A nanobody against a gamma-glutamylcyclotransferase

A surface that mixes small hydrocarbon groups, exposed backbone and charged side chains asks a binder to match shape and polarity at once. This site on a gamma-glutamylcyclotransferase from Hyphomicrobiales posed that problem. Its helices presented Val13, Ala14, Ala124 and Leu125, a strand ran from Arg24 to Leu28, and a loop carried Arg89 and Arg90. All structures and binding effects described here were computed, and none was measured.

Target sequence: MPLYFAYGANMDVAAMTTRCPKSRPLGLARLAGRRFIVMEAGYASVVRDTRTFVHGLLWDLALSDTPALDRYEEVSHGLYRKAVLPVSRRPAGFVQALIYIGSSAREGAPKSGYLENVIASARALGLPALYISHLESLLPTRC

Starting nanobody sequence: EVQLVESGGGVVQPGGSLRLSCVASRIDVSKRMMAWYRQTPGNQRDWLATILVNGSTFYADSVKGRFTVSRDNAKNTVYLQMNSLRPEDTALYYCRDLTYGYWGQGTLVTVSS

Co-folded model of the target and the binder:
């Protein structure tokens, strides 16, 4: 079964379990040389940034779940593209993982409630506090 | 050095119950995703249950409704309550820190009449 690195909405284990019922969480991983953004469409993506990491959840993705995941990511409509990139895990080593990268590198405001849910998932997974603070800095100012 | 030490395994009749414990050292289980796995000879380790940092729990279909994962942060311990045990549940049971990938050494559970 392919490994899948989730850094956005699919860090929500309950939602992902509904969407991909045969898939299971494997643990935390990091994608080096990338930075988390909210792209102009209002959803998460990653862009190149040589000094940063994107933190996320590694999934053991069941082959039977791959079509549902591709539909959710709107691959056929060009919202996300698929890539296979190395992600690092502990205690050591890299694994090749499927990742969905947004079609735009232009930043914009998150869809209502979207980033709040990503942040809640990051807390539930125990992602580093400084990384969570970075995600929080991307929320719209309410004033 | 991180250590995960499982205990509570033993021999039990079908339909019986056991509670496994996993005591952690040098990590704080309240800040980790923790999981239970099991392994029969000649097979890969099978995932059974996960508890997230926020306390949410998830289970494999084979154990859903029979097994419960929990933790006691004051004792730095993760539990697996196993009810309605079957001969097929006979295996070596492992605790795992999913956040960093550490494994325990395992505790043997045998379900036989």
């Amino acid at each position: 079964m392919p490994l899948y690195f989730a850094y956005g909405a699919n860090m929500d284990v309950a939602a992902m379990t509904t969407r991909c019922p045969k898939s299971r969480p494997l643990g935390l991983a990091r994608l080096a040389g990338r930075r988390f953004i909210v792209m102009e469409a209002g959803y998460a993506s990653v862009v190149r940034d040589t000094r940063t990491f994107v933190h996320g959840l590694l999934w053991d993705l069941a082959l039977s779940d791959t079509p549902a995941l591709d539909r959710y990511e709107e691959v056929s409509h060009g919202l996300y593209r698929k890539a296979v990139l190395p992600v690092s895990r502990r205690p050591a080593g890299f694994v090749q993982a499927l990742i969905y990268i947004g079609s735009s590198a232009r930043e914009g405001a998150p869809k209502s409630g979207y980033l709040e849910n990503v942040i809640a998932s990051a807390r539930a997974l125990g992602l580093p506090a400084l990384y969570i603070s970075h995600l929080e800095s991307l929320l719209p100012t309410r004033c | 050095e991180v250590q995960l030490v499982e205990s509570g395994g033993g021999v039990v009749q079908p339909g019986g119950s056991l509670r496994l414990s996993c005591v952690a050292s040098r990590i704080d289980v309240s800040k980790r995703m923790m999981a239970w796995y099991r392994q029969t000879p000649g097979n890969q380790r099978d995932w059974l249950a996960t508890i997230l940092v926020n306390g949410s729990t998830f289970y494999a279909d084979s154990v859903k409704g029979r097994f419960t994962v929990s933790r006691d942060n004051a004792k730095n311990t993760v539990y697996l309550q196993m009810n309605s045990l079957r001969p097929e549940d006979t295996a070596l049971y492992y605790c795992r820190d999913l956040t960093y990938g550490y494994w325990g050494q395992g505790t043997l559970v045998t379900v036989s009449s």

Residues are numbered sequentially along each chain, without an antibody scheme. In the starting model, the binder's Met33, in CDR1, lay against target Leu28 and Leu125, and its framework Trp47 against target Arg24. Leu52, Val53, Asn54 and Phe58 of CDR2 met the helices, while Thr99 and Tyr100 of CDR3 reached the strand and the arginine loop. Each variant was made from the best design so far, the incumbent, and compared with it.

The first variant combined N54R and F58K, and the takeaway was that predicted binding deteriorated sharply. In the incumbent, Asn54 had rested on target Ala124, and Phe58 had covered target Val13 and Ala14. The variant could not be placed reliably, so its contacts were unknown. Long cationic side chains are plausibly poor partners for such nonpolar groups, but the damage could not be assigned to either change, and neither was kept.

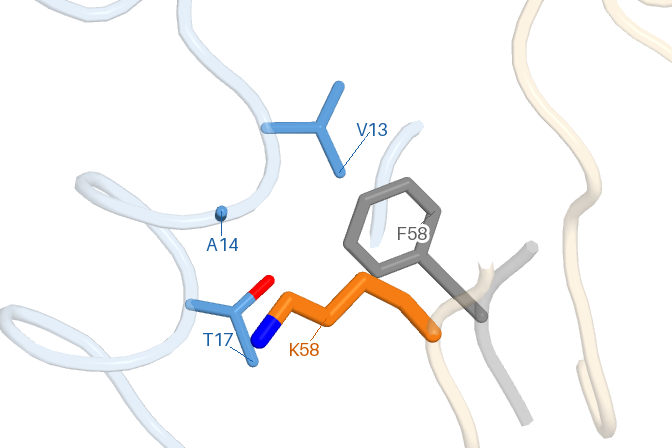
The F58K change, with the old side chain in gray, the new one in orange, and target Val13, Ala14 and Thr17 in blue. Only one of the repeated predictions is pictured each time, with dashes for its possible hydrogen bonds; the text counts only contacts that most of the models share.

With L52V, the binder was predicted to bind the target less readily. Leu52 had spanned target Val13 and Ala124, linking helical segments far apart in sequence, and with valine no dependable model of the complex emerged. Valine is also hydrophobic, but it is shorter and branches nearer the backbone, so it may have lacked the reach to serve both partners. Leucine stayed.

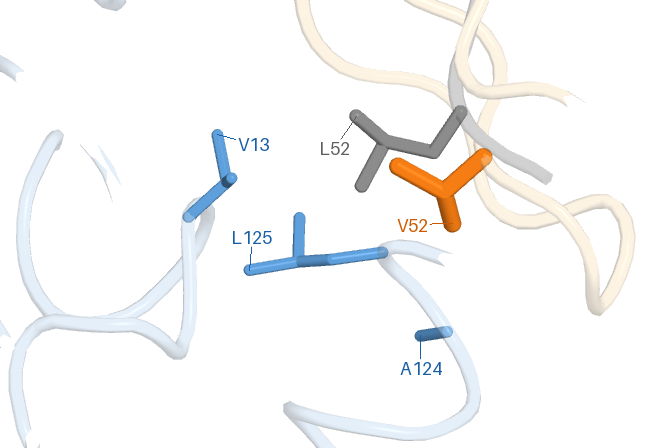
The L52V change beside target Val13, Ala124 and Leu125.

Per the model, binding after Y100E moved upward relative to the incumbent. Tyr100 had leaned on target Arg90; glutamate preserved that packing and added a salt bridge to the same residue. Nearby, the backbone of binder Leu98 gained a hydrogen bond to the backbone of target Leu28. A carboxylate probably suited this positively charged loop, and it may also have helped CDR3 settle against the strand. The variant became the incumbent.

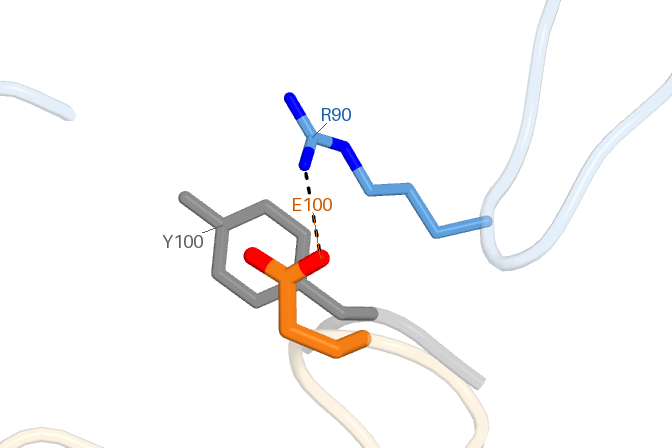
The Y100E change beside target Arg90.

The outcome of T50S was a predicted loss of binding. Thr50, in CDR2, only grazed target Pro25, and serine did the same, so the contacts did not explain the result. The methyl group of threonine may have supported the binder's own local structure. The change was dropped.

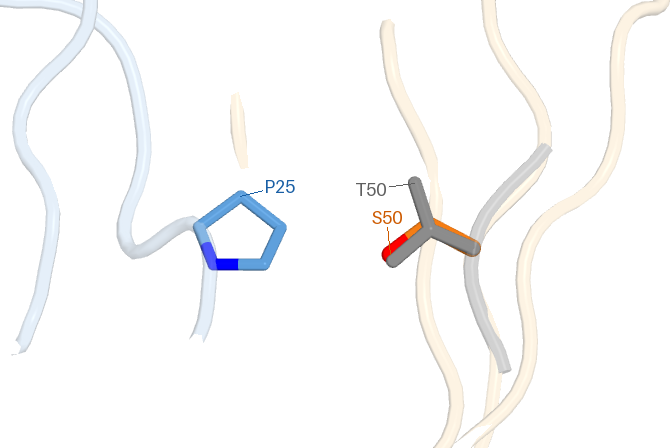
The T50S change beside target Pro25.

In terms of predicted binding, M33Y made the binder far inferior to the incumbent. Met33 by then touched target Gly27, Leu28, Leu57 and Leu125. Tyrosine retained the leucines but lost Gly27, which binder Leu98 picked up instead. So modest a rearrangement hardly accounted for so large a loss. One possible cost was bringing a hydroxyl group among leucine side chains, which cannot replace its hydrogen bonds to water. Methionine was retained.

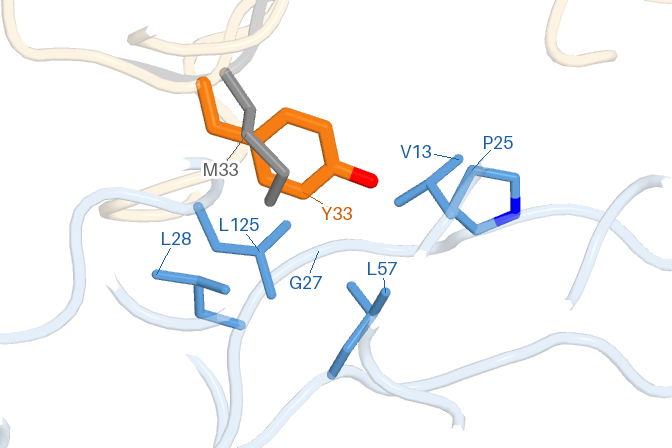
The M33Y change among target Val13, Pro25, Gly27, Leu28, Leu57 and Leu125.

For V53G together with N54S, the finding was that modelled binding deteriorated greatly. Val53 had formed a hydrogen bond with target Ala124, backbone to backbone, and had lain against target Gly126, while Asn54 touched Ala124. No trustworthy arrangement was found for the variant. Both changes removed side-chain bulk, and glycine could also have loosened the loop, but their effects were not separable here. The incumbent stood.

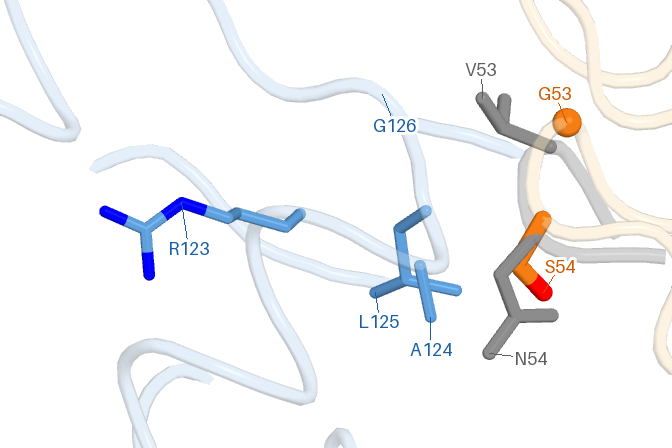
The V53G and N54S variant laid onto the earlier design's pose, with target Arg123, Ala124, Leu125 and Gly126.

Carrying N54H, the binder was expected to engage the target less readily. Histidine rested on target Ala124 just as asparagine had, although binder Met33 lost its contact with target Gly27. The larger ring thus found no new partner and may have disturbed the seating of the binder elsewhere. Asparagine was kept.

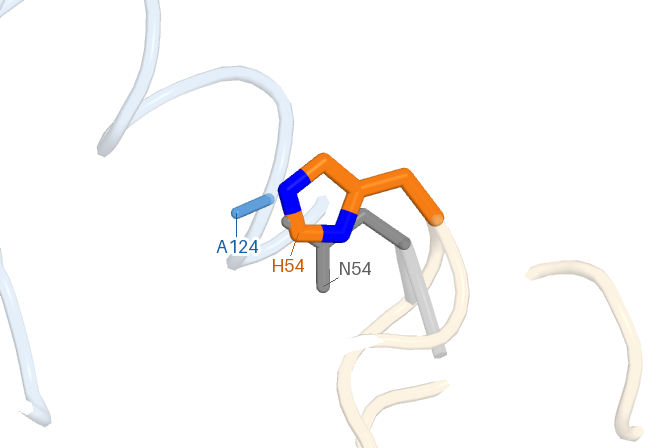
The N54H change beside target Ala124.

After L52Q, computed binding moved downward from that of the incumbent. Glutamine still reached target Ala124 but gave up the contact that leucine had made with target Val13. It has ample length, yet it ends in a polar amide, which presumably matched this hydrocarbon surface less well than the methyl groups of leucine. The variant was set aside.

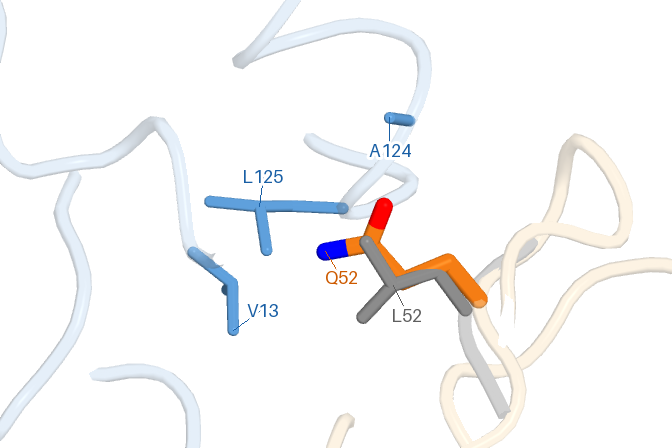
The L52Q change beside target Val13, Ala124 and Leu125.

The outcome of pairing M33F with V53L was a predicted gain in binding. Phe33 packed against target Leu28, Leu57 and Leu125, and the contact with target Gly27 passed to binder Leu98. Leu53 kept the backbone hydrogen bond to target Ala124 and extended its packing from Gly126 to Ala124 and Leu125 as well. Both changes were carried forward, although neither could be credited alone. Phenylalanine had the same partners as the earlier tyrosine, which suggested that the hydroxyl had been the liability there, with the caveat that position 53 also differed.

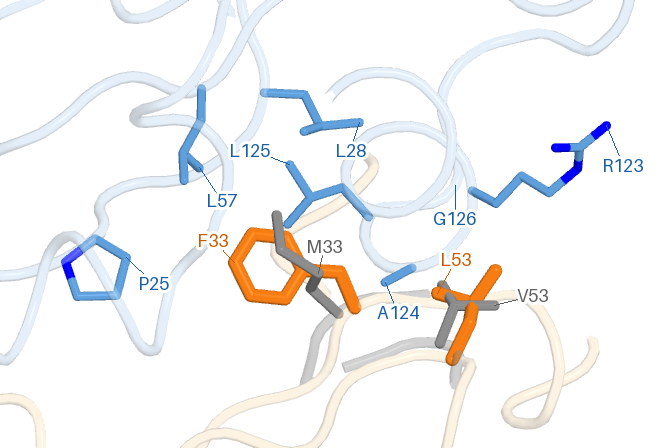
The M33F and V53L changes with target Pro25, Leu28, Leu57 and the stretch from Arg123 to Gly126.

As a predicted partner for the target, the L52W variant was much inferior to the incumbent. Where leucine had fitted against target Val13 and Ala124, tryptophan left the complex without a credible geometry. The indole was probably too large for the space by the helices. Taken with valine and glutamine, it implied that this position was sensitive to size as well as polarity, and Leu52 remained.

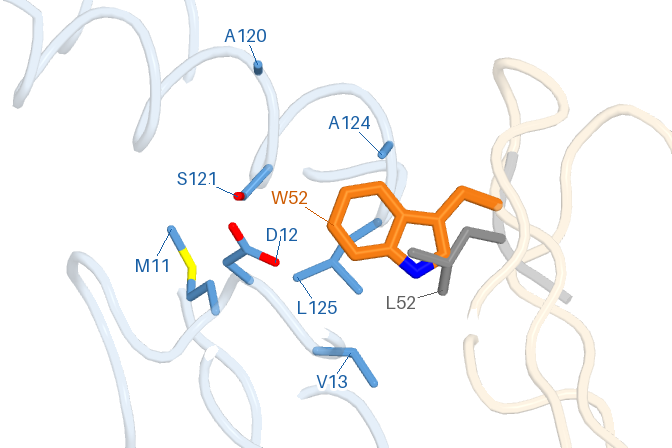
The L52W change among target Met11, Asp12, Val13, Ala120, Ser121, Ala124 and Leu125.

The takeaway for F58Y was that predicted binding held about steady. Either ring covered target Val13 and Ala14, and the added hydroxyl brought no new interaction. It may have been able to remain solvated here, in contrast to the one at position 33. With no clear advantage from the change, the incumbent kept Phe58.

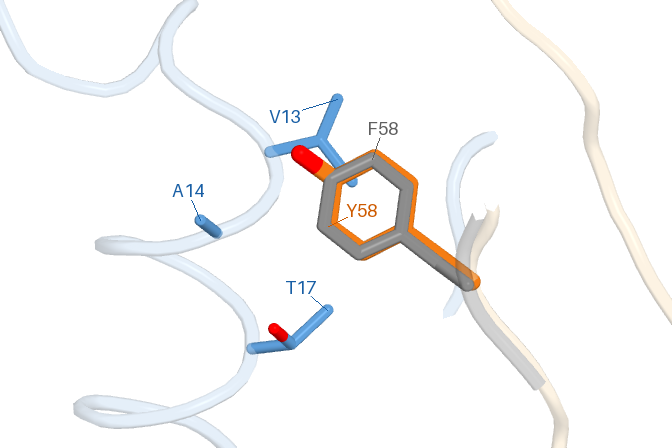
The F58Y change beside target Val13, Ala14 and Thr17.

With both L52Y and E100Q, the binder was predicted to bind far less readily. The incumbent had set Leu52 against target Val13 and Ala124 and paired Glu100 with target Arg90, whereas the placement of the variant was too uncertain to interpret. Tyrosine may have crowded the helices, as was suspected of tryptophan, while glutamine removed the charge needed for a salt bridge. This variant alone could not apportion the loss, and both changes were discarded.

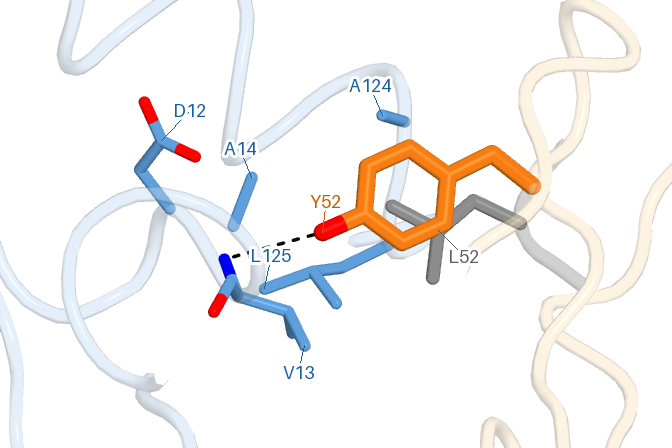
The L52Y change among target Asp12, Val13, Ala14, Ala124 and Leu125.

According to the model, L53G sent binding steeply downward. Glycine preserved the backbone hydrogen bond to target Ala124 but lost all the packing that leucine had made on Ala124, Leu125 and Gly126. The hydrogen bond was apparently insufficient without a side chain to bury the neighbouring surface or restrain the loop. This agreed with the earlier variant that had glycine here, and Leu53 was retained.

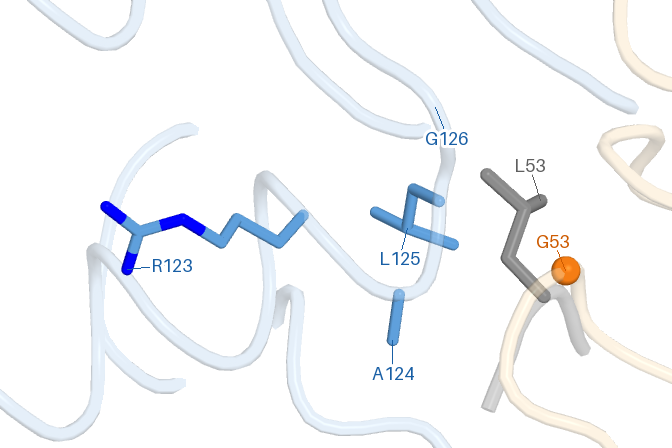
The L53G change beside target Arg123, Ala124, Leu125 and Gly126.

The result of E100Q on its own was a loss of predicted binding. The salt bridge to target Arg90 became a hydrogen bond. Since glutamine nearly matches glutamate in size and shape, the comparison pointed to the charge itself as useful, and Glu100 stayed. The loss was smaller than when L52Y accompanied this change, which suggested that the tyrosine had done harm of its own.

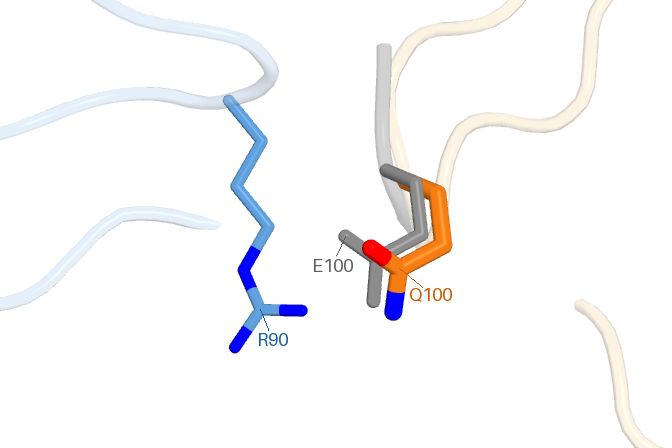
The E100Q change beside target Arg90.

In terms of modelled binding, L98M made the binder superior to the incumbent. Leu98 had lain against target Gly27 while its backbone bonded to that of target Leu28. Methionine kept both interactions and also reached target Leu26. Its unbranched, flexible side chain was probably better able to follow the surface of the strand. This variant became the incumbent.

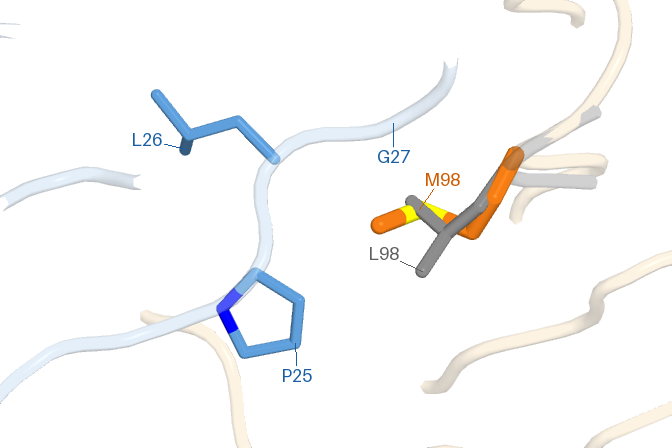
The L98M change beside target Pro25, Leu26 and Gly27.

For G101R, the conclusion was that predicted binding deteriorated severely. Gly101 had only brushed target Arg90 and Pro91. Arginine lay instead against target Leu26, and the binder shifted on the site. Its Phe33 gained contacts with target Pro25 and Leu26, and its Met98 with target Arg24. In exchange, binder Asp46 lost a salt bridge to Arg24, Trp47 left Pro25, and Leu52 left target Ala124. A bulky cation beside the target's arginine loop may have forced this move, or the binder may have needed the backbone freedom of glycine. The change was rejected.

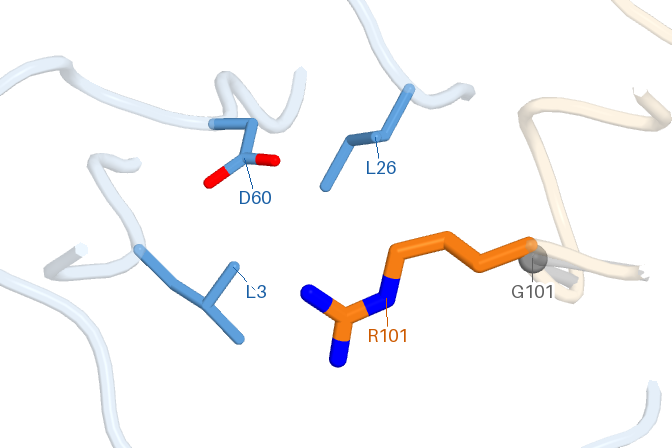
The G101R change, with the old binder laid onto the new pose and target Leu3, Leu26 and Asp60 drawn.

The best design overall therefore carried M33F, V53L, L98M and Y100E. Its predicted binding was far better than that of the starting nanobody, and its interface was modelled with confidence.

Final sequence: EVQLVESGGGVVQPGGSLRLSCVASRIDVSKRFMAWYRQTPGNQRDWLATILLNGSTFYADSVKGRFTVSRDNAKNTVYLQMNSLRPEDTALYYCRDMTEGYWGQGTLVTVSS

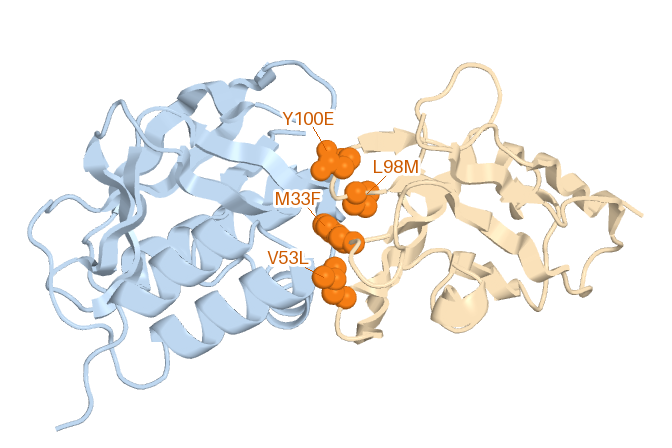
The whole final complex, with the target in pale blue, the binder in pale orange, and the side chains that differ from the start as orange spheres.

The predictions favored a binder with closely fitted nonpolar side chains at the helices and the strand. Phenylalanine at position 33 met the target's cluster of leucines, and leucine at 53 covered target Ala124 to Gly126 alongside a backbone hydrogen bond; these two were favored as a pair. Position 52 preferred leucine, spanning target Val13 and Ala124, to every replacement tried, while position 58 accepted phenylalanine or tyrosine. Methionine at 98 combined packing along the strand with backbone pairing to target Leu28. Acidic residues answered the target's arginines, with Glu100 opposite Arg90 and framework Asp46, which was never varied, opposite Arg24.

The same predictions argued against shorter, polar or aromatic replacements at binder position 52, tyrosine at 33, glycine at 53, loss of the negative charge at 100 and arginine at 101. They also disfavored placing cations at 54 and 58 together, and preferred Thr50 to serine and Asn54 to histidine.